# Fitting a nanobody to nuclear transport factor 2

The target, nuclear transport factor 2: MAESPMWEQVGASFVHLYYRHFDADRVQLSALYTEASCLSWEGEQFQGKSAIMEKMLNLPFQKIQHSITSQDHQPAPDNCILSMVVGQLKVDEEPVMGFHQLFILKNMNDKWICTNDIFRLALYNFA

The starting binder, a nanobody: EVQLVESGGGLVQAGGSLRLSCAASGFTYGIKITDWYRQAPGKQRVVVASIASYGATSYSNSVKGRFTISRDNAKNTVYLQMNSLKPEDTAVYYCAATEIPSPDDVREYWGQGTQVTVSS

In silico complex, binder last:
Amino acid sequence: MAESPMWEQVGASFVHLYYRHFDADRVQLSALYTEASCLSWEGEQFQGKSAIMEKMLNLPFQKIQHSITSQDHQPAPDNCILSMVVGQLKVDEEPVMGFHQLFILKNMNDKWICTNDIFRLALYNFA
Amino acid sequence: EVQLVESGGGLVQAGGSLRLSCAASGFTYGIKITDWYRQAPGKQRVVVASIASYGATSYSNSVKGRFTISRDNAKNTVYLQMNSLKPEDTAVYYCAATEIPSPDDVREYWGQGTQVTVSS
Repeated sequence: MAESPMWEQVGASFVHLYYRHFDADRVQLSALYTEASCLSWEGEQFQGKSAIMEKMLNLPFQKIQHSITSQDHQPAPDNCILSMVVGQLKVDEEPVMGFHQLFILKNMNDKWICTNDIFRLALYNFA
Repeated sequence: EVQLVESGGGLVQAGGSLRLSCAASGFTYGIKITDWYRQAPGKQRVVVASIASYGATSYSNSVKGRFTISRDNAKNTVYLQMNSLKPEDTAVYYCAATEIPSPDDVREYWGQGTQVTVSS
């Protein structure tokens, strides 16, 4: 069996660890961001690890479970990786909802960190 | 054959230290994530520390500042240095390793566990 390209291996490993931590112990997400990181959460902007972690730790639920439906990873300029996730999540006892999330990963000092994070629930709108 | 073997557990007095080891063998695609979990009597197994092949480490709030996870790639071994141990740290500690040959192929492996008992 042939190994996946580097950007796919790194991206998949990051995404797997991200949702594992998100679902089990969100405090651990802090290791994935720096003060240069940016999060967009349903259109609201958070700049820097401190603001991102404040948002993550104040999310109004007790239990969450993410399930990845598909993921795509691409090499990007300046030794970055673009990772896109489509999936479903369940919060507490609420119905399952779809979501999309996009990450930019950058290698800094032999570590891959998340510099950009965009999260959206997959909602339909009728006119 | 894939194996994870934990060692280094034992009985220690509160305030003491232990170093757990998780020696890995037989992995084909390389380990992407190694975790230490613990399970106290009557409780659910919970993650306490994680290390990714790309360098990131993370810790639960209950152990942050006291435990350090590290990796020796030459020995295929991941360590958990546990300092300032408390009776609340008493548990069976499990090593778990994740291979990800492709995004749709996630393989998780577990060791048998090592007992850590912290006496007051």

The site centers on a target helix that presents Q9, A12, S13, H16, L17, R20 and H21, with the target's N-terminus, Q28, Q71 and W112 around it. All three binding loops of the nanobody (CDR1, CDR2 and CDR3) take part. Numbering runs sequentially along each chain and follows no antibody scheme.

Every structure and binding outcome here is computed, and none is measured. Each mutant is made from, and compared with, the working design, which is the best design up to that point.

## CDR2 and the surface near target H21

Does S58L weaken the interaction between binder and target?

No, the predicted interaction tightens greatly. In CDR2, S58 hydrogen-bonds to target H21 and Q28. Leucine gives up those bonds and settles against target L17, H21 and L32, and covering this largely nonpolar patch probably outweighs the loss. Contacts shift elsewhere too: binder G30 and K32 engage target E3, while binder Y54 loses its backbone hydrogen bond to target W112. S58L joins the working design.

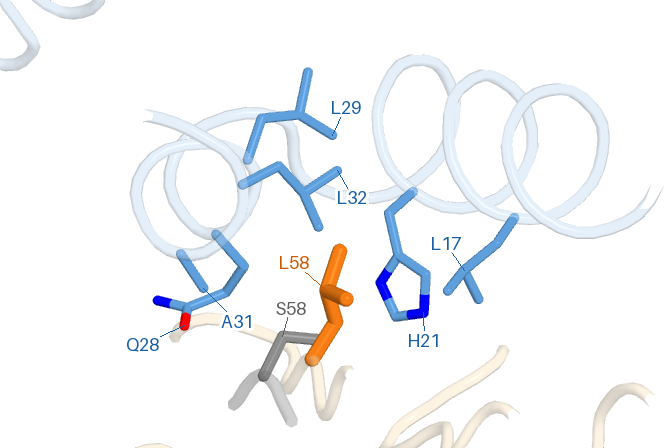
S58L is shown with the old side chain in gray, the new one in orange, and target residues including L17, H21, Q28 and L32 in blue. The close-ups each come from a single predicted structure, whose polar contacts are dashed; the discussion ignores those that don't recur across predictions.

Does the L58V mutant gain or lose affinity?

It loses predicted affinity. Valine still meets target L17 and H21, but touches Q28 in place of L32. Being nonpolar is apparently not enough, and leucine's extra reach may be what completes the fit.

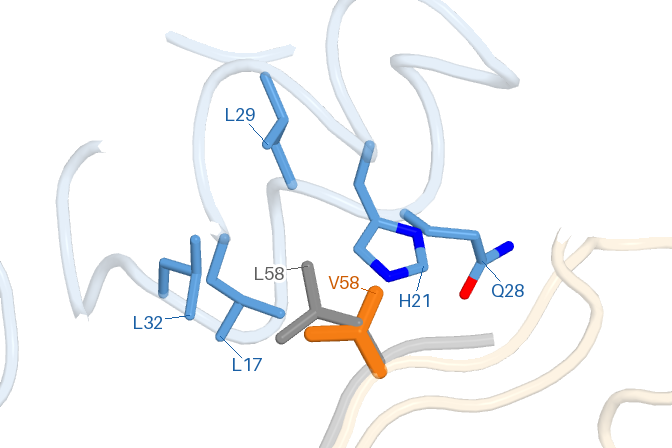
L58V is shown with target L17, H21, Q28 and L32.

## The target's N-terminus and central helix

Is Y29H tolerated without loss of affinity?

Yes, predicted affinity is about the same. Y29 in CDR1 rests against target E3, and histidine keeps that contact while adding a hydrogen bond. Such a bond may do little more than replace one to water. The working design keeps Y29.

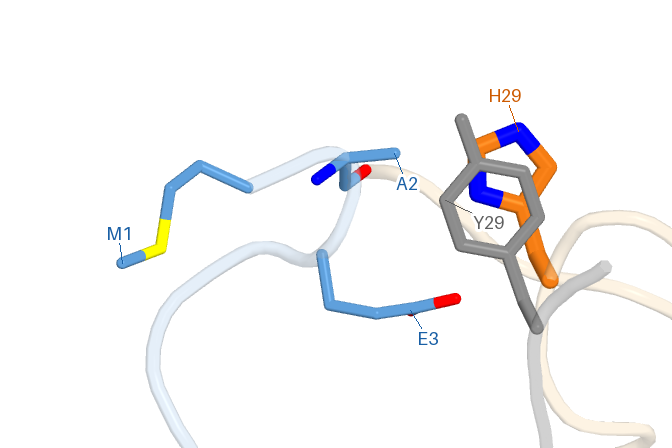
Y29H is shown with target M1, A2 and E3.

What does D35E do to target engagement?

Engagement is predicted to weaken. Either acid at this CDR1 position lies against target R20 and forms a salt bridge with it. The only contact lost is elsewhere, between binder K64 and target Q28, so the contacts offer no clear explanation.

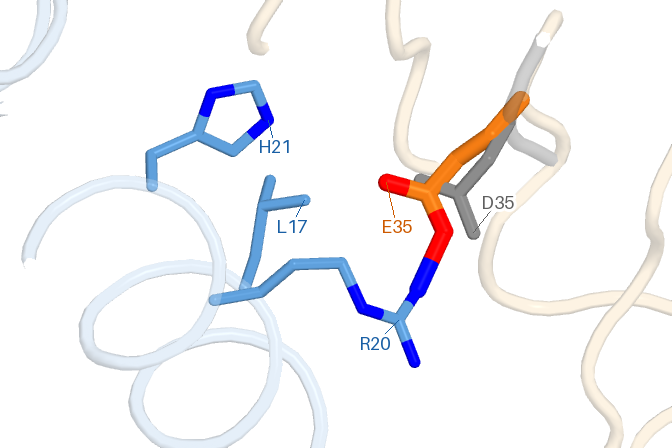
D35E is shown with target L17, R20 and H21.

Does S50Y weaken or strengthen binding?

It weakens predicted binding sharply. S50 in CDR2 sits against target H21 and hydrogen-bonds to it. The mutant cannot be placed reliably on the target, so its contacts are unknown, but a tyrosine ring is plausibly too large for the space.

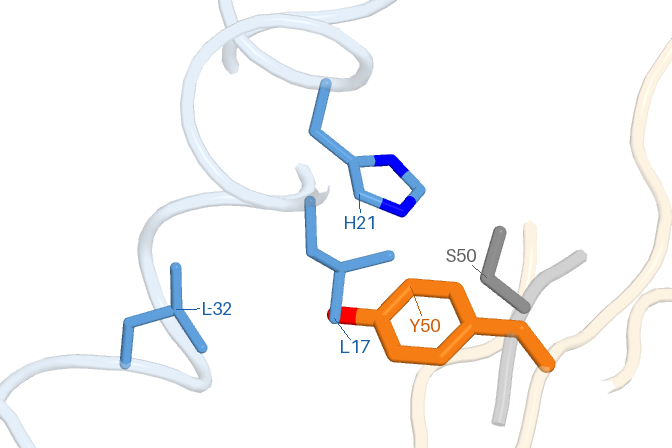
S50Y is shown with target L17, H21 and L32.

Does I33S weaken the interaction?

Yes, the modelled interaction becomes far weaker. I33 in CDR1 lies across target S13 and L17, whereas the serine mutant has no dependable bound arrangement. Serine is probably too short to cover this stretch of helix.

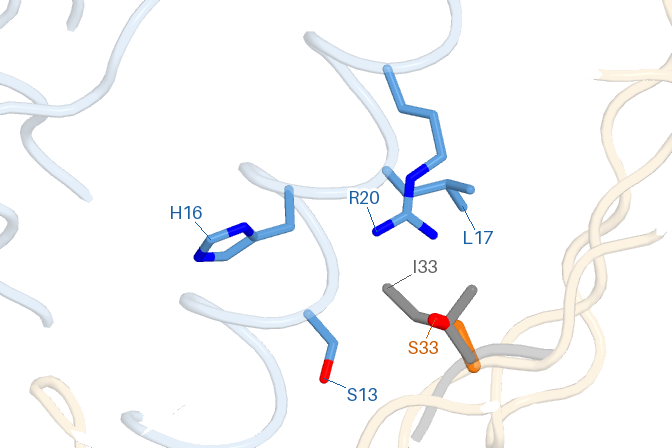
I33S is laid onto the working design's pose, with target S13, H16, L17 and R20.

Does the S50T mutant gain or lose affinity?

It is predicted to lose affinity. Threonine preserves the hydrogen bond to target H21 but not the close packing. Among other shifts, binder L58 parts from target L32, and binder N61 loses a backbone hydrogen bond to target D25. Even one added methyl group seems to disturb how this region sits.

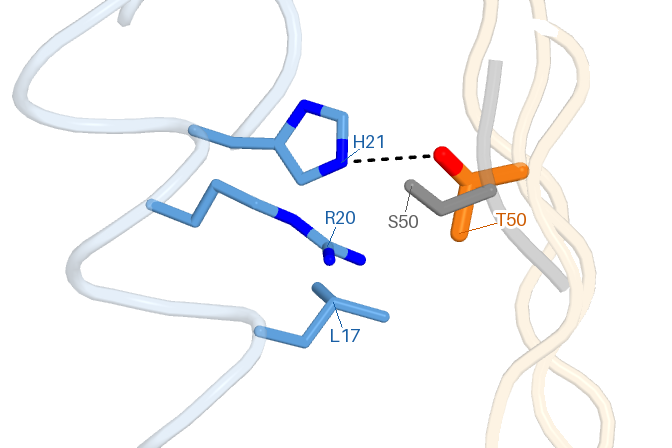
S50T is shown with target L17, R20 and H21.

Is T98Q tolerated without loss of affinity?

No, computed affinity falls. T98 in CDR3 only grazes target R20, and glutamine makes a hydrogen bond to it. However, binder E108 loses its salt bridge to that arginine, and binder G30 and K32 lose their bonds to target E3. The new bond appears to cost more than it supplies.

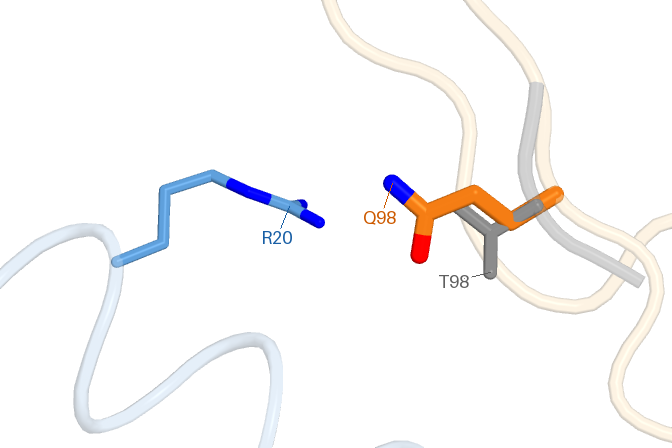
T98Q is shown with target R20.

## The binding loops along the helix

What is the consequence of S53V for target engagement?

Engagement is predicted to strengthen. Neither serine nor valine at this CDR2 position makes a lasting contact with the target, but neighboring binder Y54 regains its backbone hydrogen bond to target W112. Valine may act indirectly, by favoring a loop shape that aligns the two backbones. The working design now carries S53V+S58L.

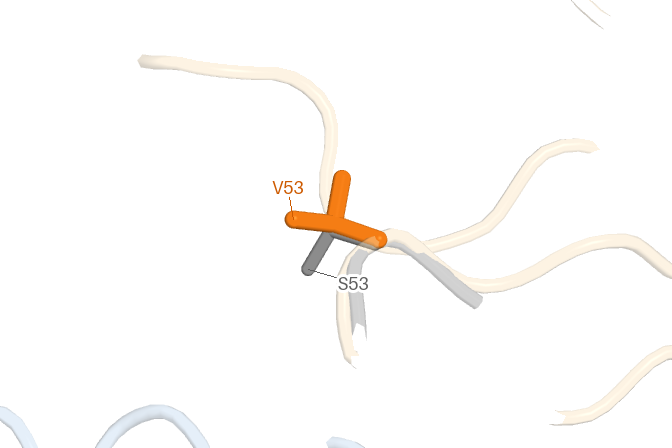
S53V is shown with no target residue near enough to be drawn.

Does K32P weaken or strengthen binding?

It greatly weakens computed binding. K32 in CDR1 forms a salt bridge with target E3, and the proline mutant yields no trustworthy complex. Proline removes the charge, removes a backbone hydrogen-bond donor and restricts the loop, and any of these could be responsible.

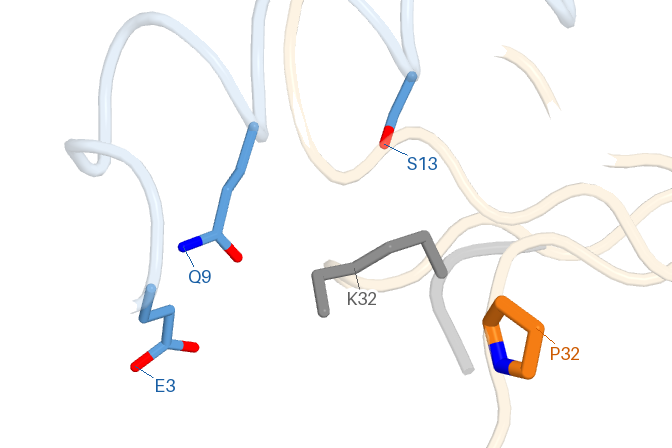
K32P is shown with target E3, Q9 and S13.

Does L58Q weaken the interaction?

Yes, and the predicted loss is large. Leucine contacts target L17, H21 and L32, while the glutamine mutant's placement is uncertain. Glutamine has ample length, so the likely trouble is a polar amide facing two target leucines. Together with serine and valine, it suggests that this position needs both reach and nonpolar character.

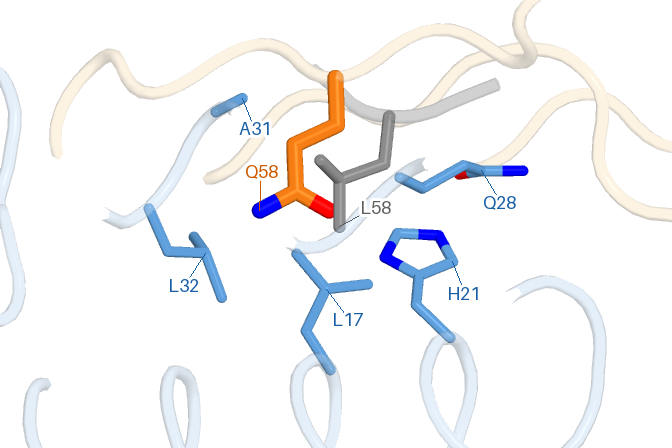
L58Q is shown with target L17, H21, Q28 and L32.

Does the I100L mutant gain or lose affinity?

It loses modelled affinity. Both isomers at this CDR3 position rest on target A12 and S13. With leucine, however, binder residues 100 and 101 lose their backbone hydrogen bonds to target Q9, and binder Y54 no longer packs against target W112. Isoleucine, which branches closer to the backbone, may hold the loop in a more suitable shape.

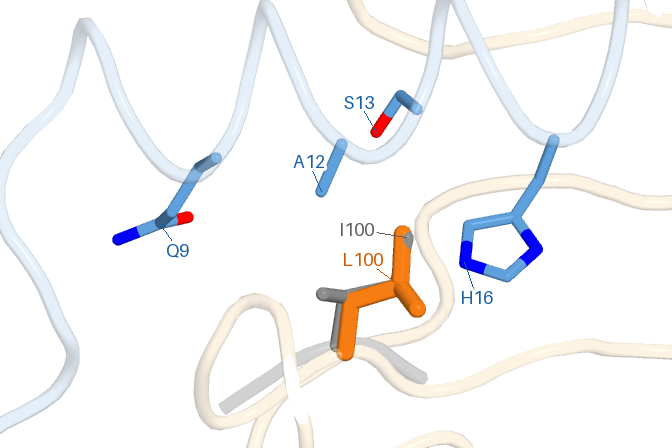
I100L is shown with target Q9, A12, S13 and H16.

Is V106T tolerated without loss of affinity?

No, predicted affinity drops steeply. V106 in CDR3 leans on target H16, and threonine keeps the contact and adds a hydrogen bond. Elsewhere, binder T98 and I100 gain contacts while Y29 and K64 lose them. These exchanges do not explain so large a drop, though valine's nonpolar surface may help support the loop.

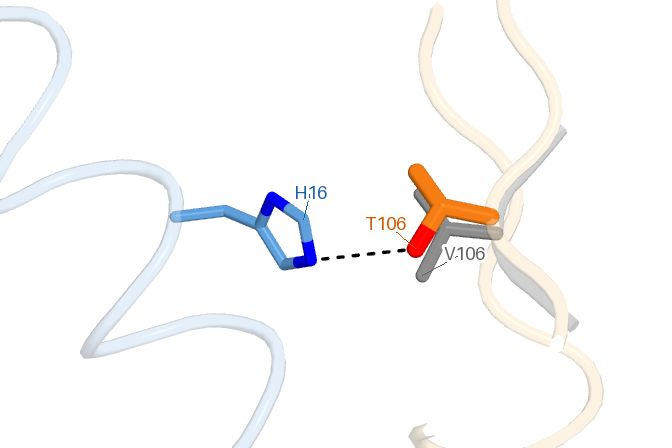
V106T is shown with target H16.

What does G55F do to target engagement?

Stronger engagement is expected. G55 in CDR2 merely brushes target K111, whereas phenylalanine nestles among target V10, S13, F14, L17 and W112. The ring probably fills a hydrophobic hollow that glycine leaves empty, and the gain comes despite binder K64 losing touch with target Q28. G55F joins the working design.

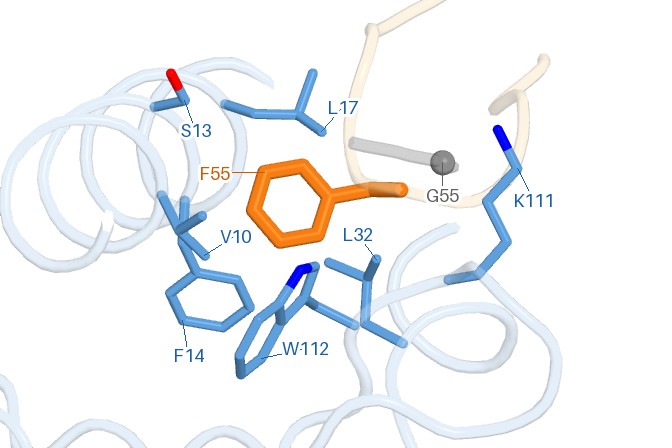
G55F is shown with target V10, S13, F14, L17, K111 and W112.

## CDR3 near target Q71 and CDR1 near target R20

Does P103Y weaken or strengthen binding?

Neither, as predicted binding holds about steady. P103 touches target E8, A12, Q71 and H73. Tyrosine retains E8 and Q71, and its backbone hydrogen bond goes to E8 in place of Q71. Elsewhere, new packing against target H16 and R20 may offset polar contacts lost at target E3, S4 and Q9. The working design keeps P103.

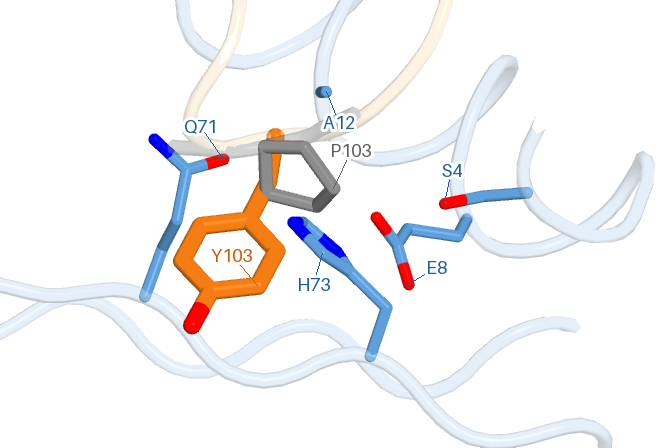
P103Y is shown with target E8, A12, Q71 and H73.

Does D35E weaken the interaction now that the binder carries V53 and F55?

No, the predicted interaction is essentially unaffected. Glutamate keeps the salt bridge to target R20 without the packing, and some of the binder's bonds to target E3 and Q9 disappear. The contacts do not show why the earlier penalty is absent, but a mutation's effect can depend on the design it enters. D35 stays.

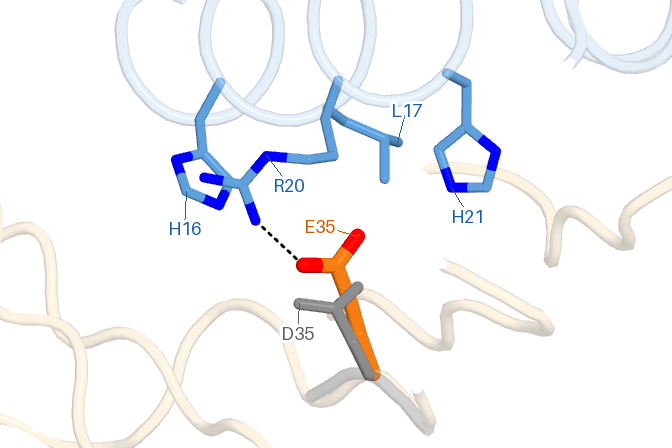
D35E is shown with target H16, L17, R20 and H21.

Does the I33Q mutant gain or lose affinity?

Neither, since computed affinity is roughly unchanged. I33 now contacts target H16 and L17, and glutamine retains L17. Binder T98 picks up target H16, while binder D35 loses its hold on target R20. The contrast with serine suggests that size matters more here than strict hydrophobicity, although the two mutations enter different working designs. I33 stays.

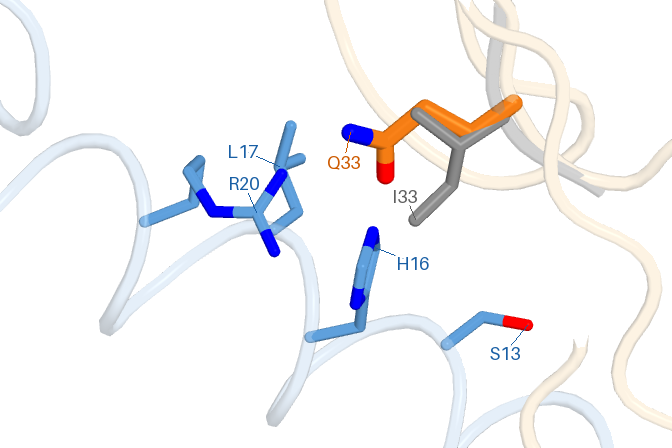
I33Q is shown with target S13, H16, L17 and R20.

## The interface as a whole

The best design carries S53V+G55F+S58L. It is predicted to bind far better than the starting nanobody, and its interface is modelled with confidence.

Its sequence: EVQLVESGGGLVQAGGSLRLSCAASGFTYGIKITDWYRQAPGKQRVVVASIAVYFATLYSNSVKGRFTISRDNAKNTVYLQMNSLKPEDTAVYYCAATEIPSPDDVREYWGQGTQVTVSS

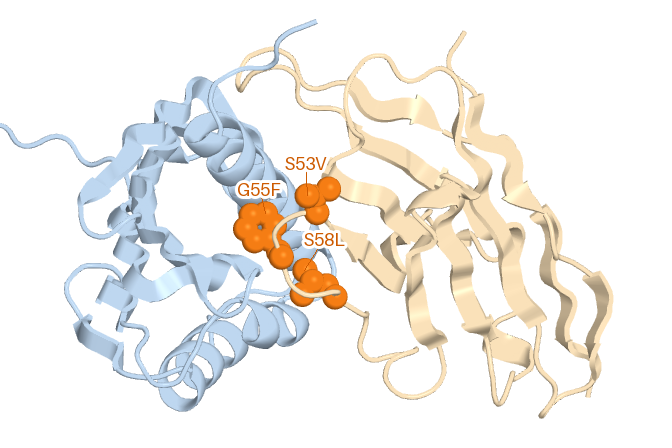
The whole complex is shown with the target in pale blue, the binder in pale orange, and the side chains of binder V53, F55 and L58 as orange spheres.

The predictions favor a binder that covers the nonpolar surface on both sides of target L17. Leucine at binder position 58 reaches target H21 and L32, and phenylalanine at 55 reaches target V10, F14 and W112. Valine at binder position 53 appears to help through loop shape.

Around this core, they favor keeping the binder's small S50 against target H21, a side chain at 33 long enough to reach target L17, I100 over target A12 and S13, and V106 against target H16. Binder D35 and E108 pair with target R20, and binder K32 with target E3, although the D35 and K32 bridges each disappear in mutants with no clear predicted cost. Binder positions 29 and 103 accept the alternatives tried.

The predictions argue against a short or polar residue at binder position 58, added bulk at 50, serine at 33, proline at 32 and leucine at 100. They also disfavor glutamine at 98 and threonine at 106, even though each adds a hydrogen bond to the target.